# Side-chain swaps in a nanobody against a helical backbone metal receptor

The target was a helical backbone metal receptor from Enterobacterales.

Target sequence: MKSFLNIAPHRSIWLAFSFLLYGFLYSFLYGFSAPLYAAASRVISLAPSTTELAYAAGLGDQLIAVSAYSDYPEAAKNLEQVADWQGINVERIIALKPDLILAWRGGNPQRPLEQLAALGIPIFYSDVKKVEDVAAELERLADYSPSPD

Starting nanobody, numbered sequentially rather than by an antibody scheme: QVQLVESGGGLVQAGDSLRVSCAGSGFFFFNYPLGWFRQAPGKEREFVASIISRSYTNYADSVRGRFTISRDNAESMMYLQMNSLKPEDTAVYYCAAGGPFPKDPGDPEEYEYWGQGTQVTVSS

Modelled complex:
């Protein structure tokens, strides 16, 4: 179905209750698992598209580095670049101590991303194939923002 | 699968303007660098213009100041506005979409996907 806009308020209330109850039971049964997300404070974007997504999701003030060609919004042009045609500068990224990396699935080289993930750095993989994916990714990415929505 | 389709070619007089368009399948263009190339009879395909992100554009010297490349990611369209056309602009014009970070956006080997071309003919 192509319409995430059809969620009725009554169904949303029941779904929210189910999520709360499930999360409570999971925490009770398995000890206290930390909440799924913490607000990110040091974000690195590895593609121009993920840079745009970060700003749109409210993470613009948390970006500390971007890719080459990250030209929108204008503020992105002032940030340090850590990815270009030569690849991803893994050593520089580690030194910057990011708490979230935004990557383009299929566009960024996979091996450096695996190295960064092995060090425990969370990686958000963007994989936009249709316009509906943009809204879905923005909702997921906003969970890392200090100002949700 | 990814498909690129050019349109808008035709026969015009020297000095005229013409806009050629490239349609990409789906929301293909969101992540991709894009380019225009052309090939005149008996010549090798040559670079015309590229647009890497929203505004990183490059032009061949022969068209700089006369041609403008642009893109509309929401509609999966790329455009080439050609002003002050000359007979030497006569060629088949191809749109192309490339890898994530081109080293040389004028190099056709940087581009994975190609359209079938649209003929532009400029008479004197």
């Amino acid at each position: 179905m192509k319409s995430f806009l059809n969620i009725a308020p009554h169904r949303s209330i029941w779904l929210a209750f189910s999520f709360l109850l499930y999360g409570f039971l999971y925490s009770f049964l398995y000890g206290f698992s930390a909440p799924l997300y913490a607000a990110a404070s040091r974000v690195i974007s590895l593609a121009p598209s993920t840079t745009e997504l970060a700003y749109a999701a409210g993470l613009g003030d948390q970006l500390i580095a971007v890719s080459a060609y990250s030209d929108y919004p204008e503020a992105a042009k002032n940030l340090e670049q850590v990815a270009d045609w030569q690849g991803i500068n893994v050593e520089r990224i580690i030194a910057l101590k990011p708490d979230l990396i935004l990557a383009w699935r299929g566009g960024n080289p996979q091996r450096p991303l695996e190295q960064l993930a092995a060090l425990g750095i969370p990686i958000f993989y963007s994989d936009v194939k249709k316009v509906e994916d943009v809204a879905a990714e923005l909702e997921r990415l906003a969970d890392y923002s200090p100002s949700p929505d | 699968q990814v498909q690129l389709v050019e349109s808008g070619g035709g026969l015009v007089q020297a000095g005229d303007s013409l806009r050629v368009s490239c349609a990409g399948s789906g929301f293909f263009f969101f992540n991709y660098p894009l380019g225009w190339f052309r090939q005149a009879p008996g010549k090798e395909r040559e670079f015309v213009a590229s647009i890497i992100s929203r505004s990183y554009t490059n032009y061949a010297d022969s068209v700089r100041g006369r041609f403008t490349i642009s893109r509309d990611n929401a509609e999966s369209m790329m455009y080439l506005q050609m002003n002050s056309l000359k007979p030497e602009d006569t060629a088949v014009y191809y749109c192309a979409a490339g890898g994530p970070f081109p080293k040389d956006p004028g190099d056709p080997e940087e581009y994975e996907y190609w359209g079938q071309g649209t003929q532009v003919t400029v008479s004197s």

All structures and binding changes described here were predicted by computer, not measured in the lab.

## S53M

S53M, in the binder's CDR2, left predicted binding about the same. The serine had hydrogen-bonded to target D71 and the backbone of target Y69, whereas methionine lay against target P48. The new nonpolar contact may have offset the lost bonds. The starting design remained the current lead.

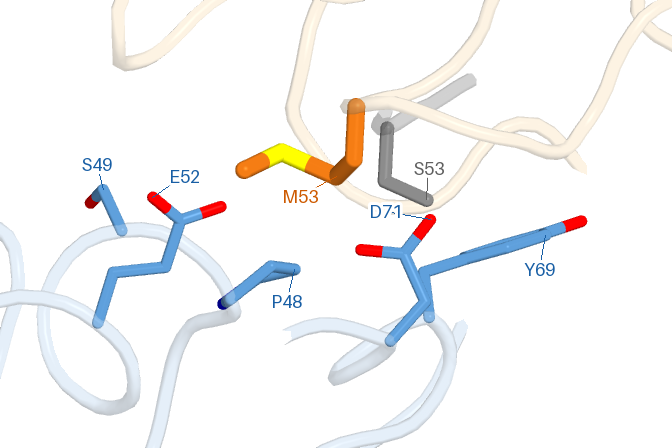
S53M, with the old side chain in gray, the new one in orange and target P48, S49, E52, Y69 and D71 in blue. Only one of the repeated predictions is pictured each time, with dashes for its possible hydrogen bonds; some don't hold up in repeat predictions, and the text doesn't count them.

## S53E+P102L+K103L

S53E+P102L+K103L was predicted to impair binding greatly. In the current lead, binder P102 made a backbone hydrogen bond to target Y69, and binder K103 rested on target W85. The mutant could not be placed reliably. A glutamate near target E52 and D71 may have been repelled, but either leucine could also have mattered.

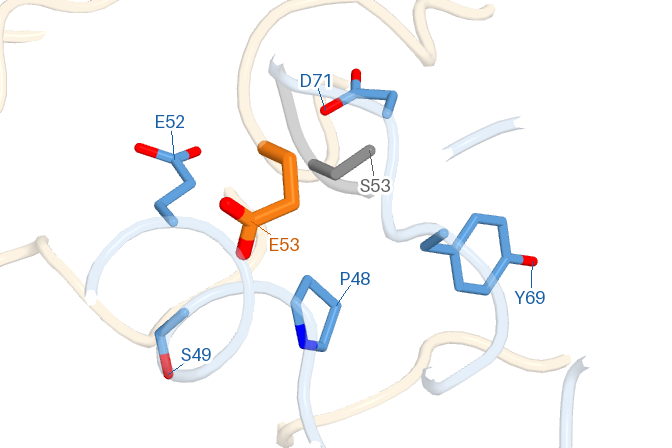
S53E among target P48, S49, E52, Y69 and D71.

## F30Y+P102I+K103P

F30Y+P102I+K103P came out behind in the prediction. The new tyrosine still met target S49, and the new proline still met target W85. Binder I102, however, lost the backbone bond to target Y69 and only grazed W85, a possible source of the setback.

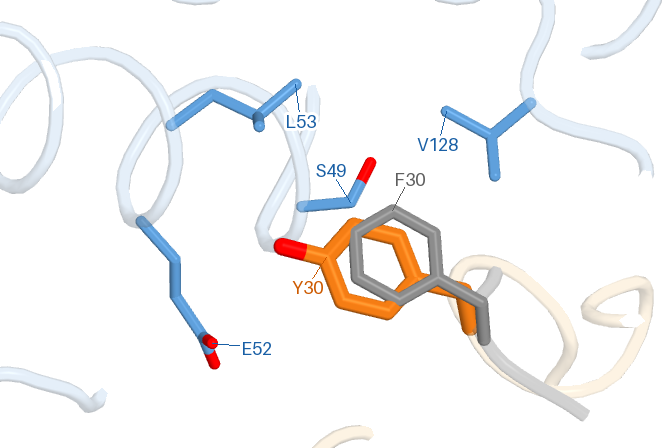
F30Y beside target S49, E52, L53 and V128.

## R54E+F101Y+K103G

The prediction put R54E+F101Y+K103G far behind, with no dependable binding geometry. Binder R54 had formed a salt bridge with target E52, so reversing its charge probably introduced repulsion. The mutant also added a hydroxyl to binder F101, whose ring had nestled among target P48, S67, Y69, D84 and W85, and removed the lysine side chain resting on W85.

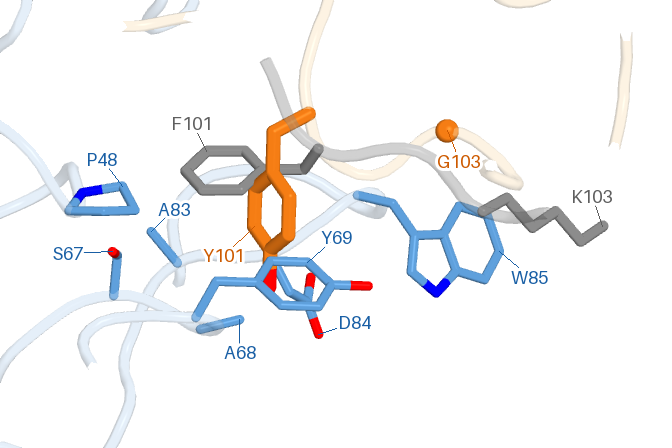
F101Y and K103G, laid onto the earlier design's pose, near target P48, S67, Y69, D84 and W85.

## I52P

I52P made no appreciable difference to predicted binding. Proline, nonpolar like isoleucine, kept the contact with target Y69. Nearby, binder F101 traded target Y69 for A83, while binder P102 settled against Y69. The swap was not kept.

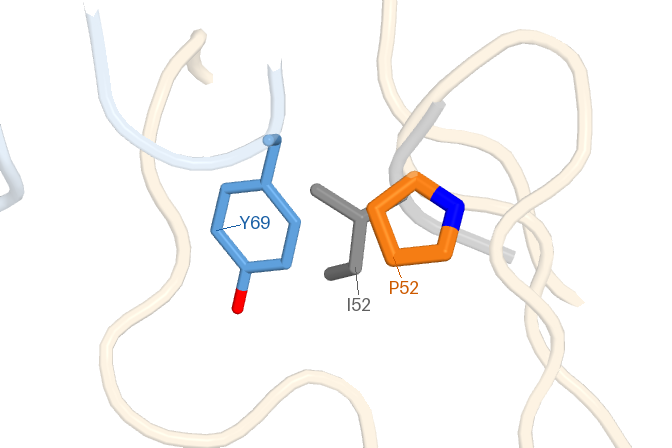
I52P next to target Y69.

## F30M+N31F+K103P

F30M+N31F+K103P was predicted to impair binding. Binder N31 had hydrogen-bonded to target S49 and leaned on target W104. Phenylalanine reached target S49, L53 and V128, but its ring could not supply that bond. The methionine and proline only brushed the target, so the loss may have had several sources.

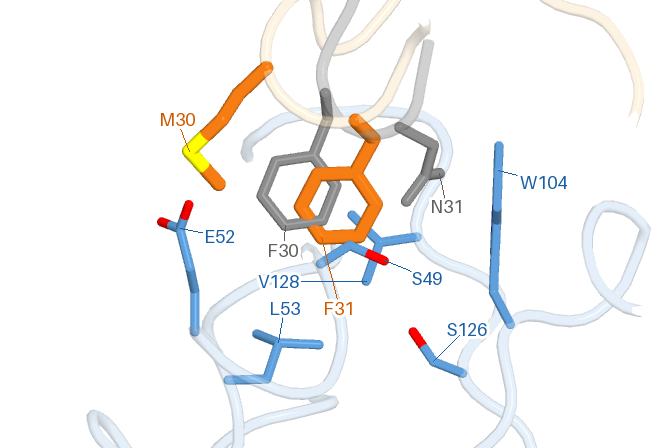
N31F and F30M with target S49, E52, L53, W104 and V128.

## F27L+F30R+Y56M

F27L+F30R+Y56M fell behind the current lead in the prediction. Binder R30 gained a hydrogen bond to the backbone of target S49, and the backbone of binder M56 gained one to target D71. Meanwhile, binder L27 made no lasting contact, and binder S53 lost its bond to target Y69. These mixed changes did not clearly explain the result.

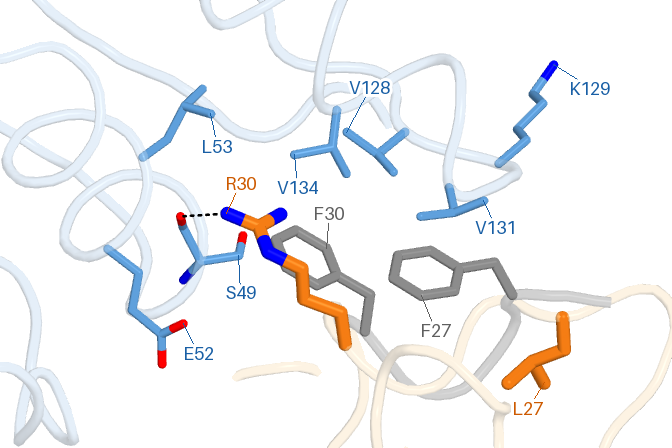
F30R and F27L with target S49, E52, V128 and K129.

## F30V+F101I+K103Y

For F30V+F101I+K103Y, predicted binding dropped sharply. The modelled complex was too uncertain for its contacts to be read. Isoleucine may have been a poor substitute for the broad ring of binder F101 between target Y69 and W85, though its effect could not be separated from the others.

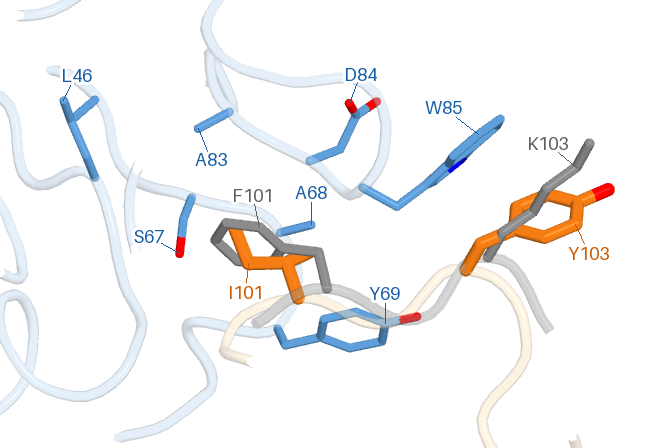
F101I and K103Y near target S67, Y69, D84 and W85.

## P100D

P100D, in CDR3, was predicted to impair binding. Proline had sat against target W104 and G107, while aspartate only skimmed G107. Binder Y56 also lost its contact with target D71. A carboxylate, which is costly to take out of water, probably suited the tryptophan surface less well than proline's nonpolar ring.

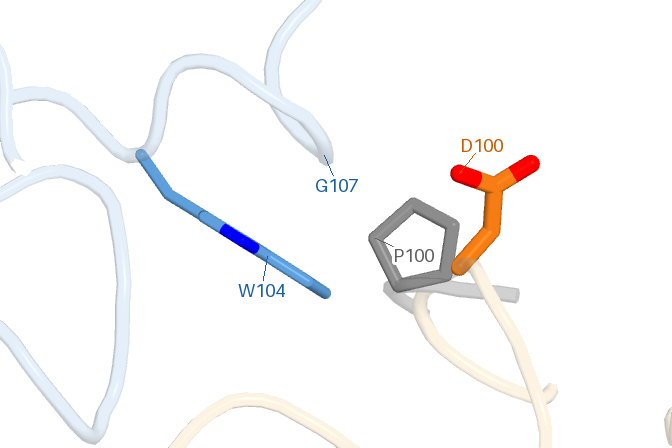
P100D beside target W104 and G107.

## S55T

S55T, in CDR2, was predicted to improve binding, and this mutant became the current lead. Threonine kept both the backbone and side-chain hydrogen bonds to target D71 and also pressed against that residue. Binder F101 picked up target A83 as well. The extra methyl group plausibly added packing without disturbing the hydroxyl's role.

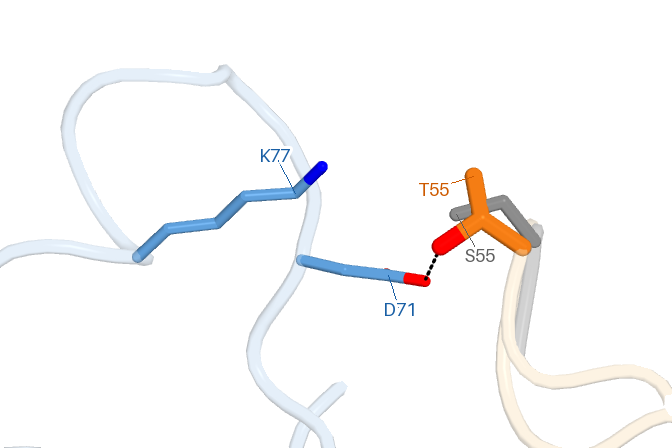
S55T with target D71 and K77.

## P33M+G99I+G106S

Added on top of S55T, P33M+G99I+G106S came out far ahead in the prediction, and all three swaps joined the current lead. Binder G99 had made no stable contact, but isoleucine reached target W104 and G107. Binder F101 exchanged target A83 for A47, binder P102 came to rest on target Y69, and binder P100 left G107.

Covering the tryptophan with a hydrophobic side chain was a plausible source of the gain. Yet binder M33 and S106, though not in steady contact with the target, could have helped shape the loops.

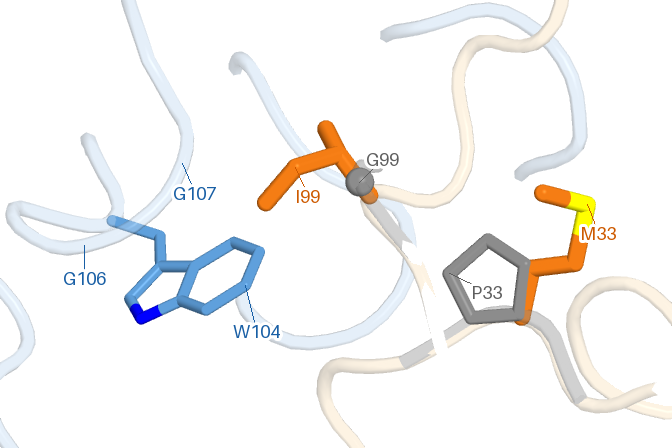
G99I and P33M with target W104, G106 and G107.

## S53D+P100Y+F101G

S53D+P100Y+F101G was predicted to impair binding severely and gave no trustworthy complex. Glycine removed the ring that had contacted target A47, P48, S67, D84 and W85. A bulky tyrosine near target W104 and a negative charge near target D71 may have added to the cost.

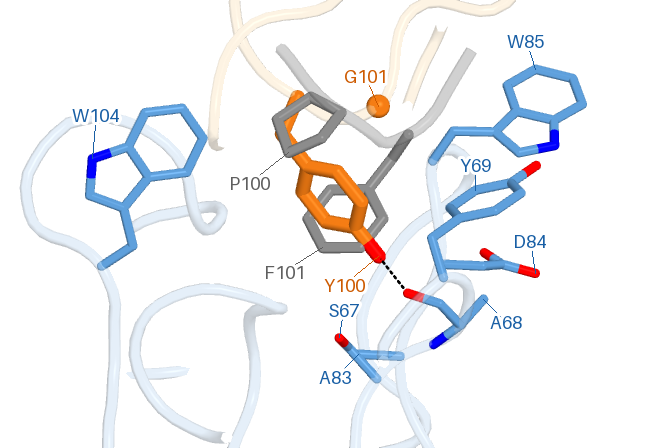
P100Y and F101G near target S67, Y69, D84, W85 and W104.

## F28G+Y32M+R54W

F28G+Y32M+R54W landed far behind in the prediction. Glycine kept a backbone-to-backbone hydrogen bond with target K129 but lost the ring's contacts with target V128, V131 and V134. Methionine gave up the tyrosine's contact with target W104. The new tryptophan still met target E52, D71 and Y72, but a hydrogen bond to E52 replaced the salt bridge. Each swap thus removed something that might have mattered.

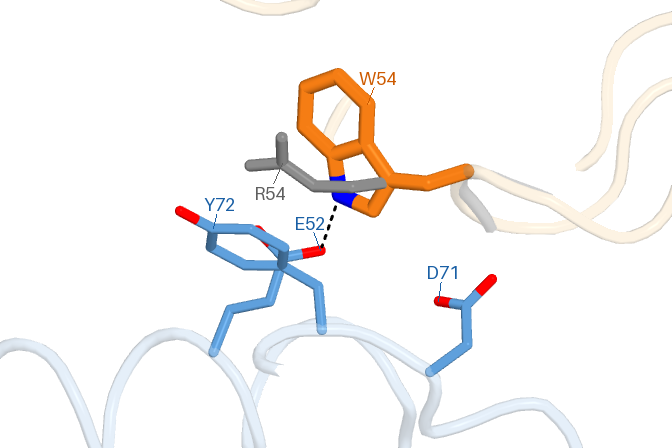
R54W with target E52, D71 and Y72.

## S53D+R54Y+T55I

S53D+R54Y+T55I caused a large loss in predicted binding, and its placement on the target was uncertain. The swaps removed two hydroxyls that had bonded to target D71 and the positive charge paired with target E52. They also added a negative charge, which probably left CDR2 mismatched to this acidic patch.

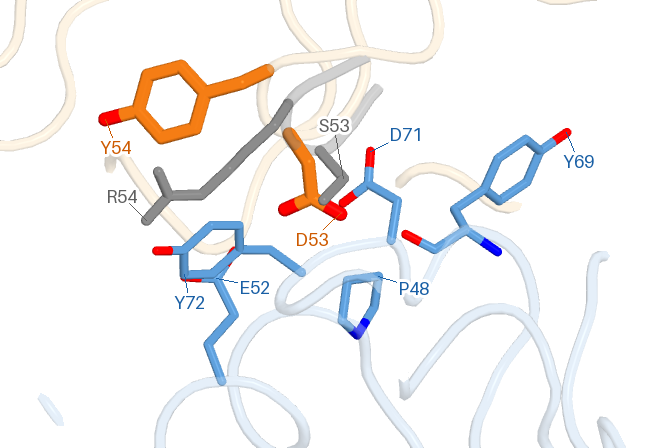
S53D and R54Y, laid onto the earlier design's pose, near target E52, Y69, D71 and Y72.

## N31F+Y32N+P100I

N31F+Y32N+P100I trailed the current lead in the prediction. Binder F31 reached target V128 but again lacked the hydrogen bond to target S49. Binder N32 hardly reached target W104, and binder I100 kept W104 but lost target P48. Contacts gained elsewhere apparently did not compensate.

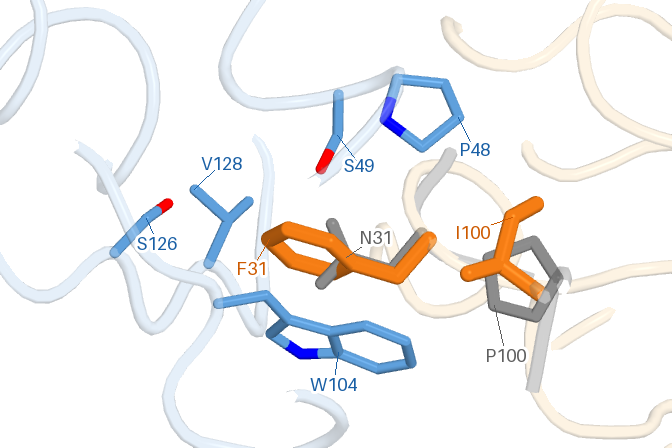
N31F and P100I with target P48, S49, W104 and V128.

## F30L+D104N+P108L

F30L+D104N+P108L came out ahead in the prediction and became the current lead. Binder L30 lay against target S49 and E52, as phenylalanine had, while binder positions 104 and 108 made no persistent contact before or after. Binder I99 and P100 actually lost contact with target W104, and binder S53 lost its packing against target Y69. The contacts did not explain this gain.

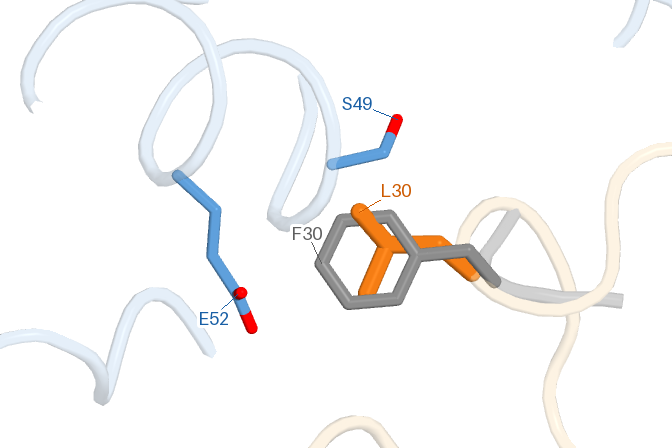
F30L beside target S49 and E52.

## S53R+P100L+K103L

S53R+P100L+K103L was predicted to impair binding greatly. The arginine formed a salt bridge with target E52, and the leucines between them covered target P48, W104 and W85. However, binder L30 lost target S49 and E52, and binder N31 lost its hydrogen bond to S49. An attractive new charge pair may have come at the expense of CDR1's fit.

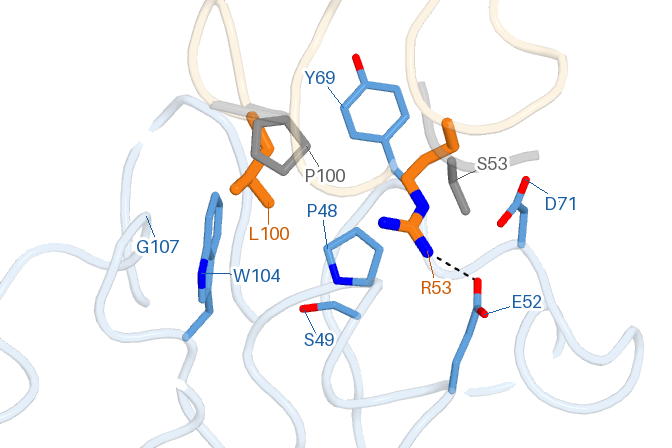
S53R and P100L among target P48, S49, E52, D71 and W104.

## What the target wants from a binder

The best design carried F30L+P33M+S55T+G99I+D104N+G106S+P108L. It came out far ahead of the start in the prediction, with a confidently modelled interface.

Final sequence: QVQLVESGGGLVQAGDSLRVSCAGSGFFFLNYMLGWFRQAPGKEREFVASIISRTYTNYADSVRGRFTISRDNAESMMYLQMNSLKPEDTAVYYCAAGIPFPKNPSDLEEYEYWGQGTQVTVSS

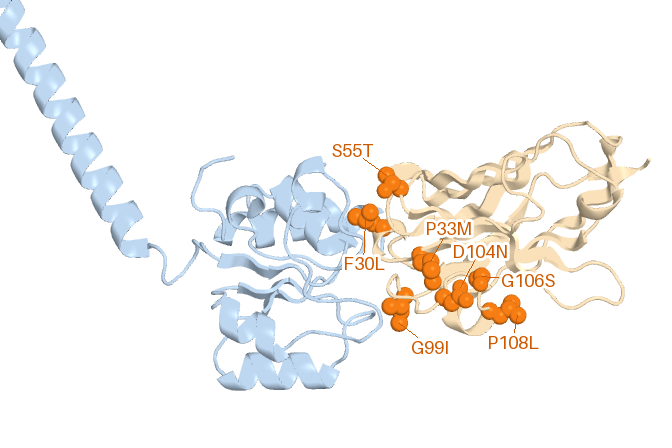
The final complex, with the target in pale blue, the binder in pale orange and side chains that differ from the start as orange spheres.

In CDR2, the predictions favored chemistry that complemented the target's acidic E52 and D71: arginine at binder position 54 and a hydroxyl at 55, preferably threonine. Binder I52 and Y56 covered target Y69. Proline at binder position 52 and methionine at 53 were each tolerated.

In CDR3, they favored nonpolar side chains at binder positions 99 to 102. In the final design, I99 met target G107, P100 met target P48, F101 lay among target A47, P48, S67, D84 and W85, and P102 met target Y69. Binder K103 also rested on W85.

In CDR1, the favored design kept a large hydrophobic residue, F28, against target V128 and V134. It also kept the polar N31 bonded to target S49 and the aromatic Y32 against target W104, while binder L30 covered target S49 and E52.

The clearest swap to avoid was P100D, which impaired predicted binding by itself. Every mutant that replaced binder R54 or F101, or put a charge at binder position 53, fell far behind. Those replacing binder N31, Y32 or K103 also lost ground. These swaps always came with others, so the predictions supported caution at those positions without establishing the cost of any one.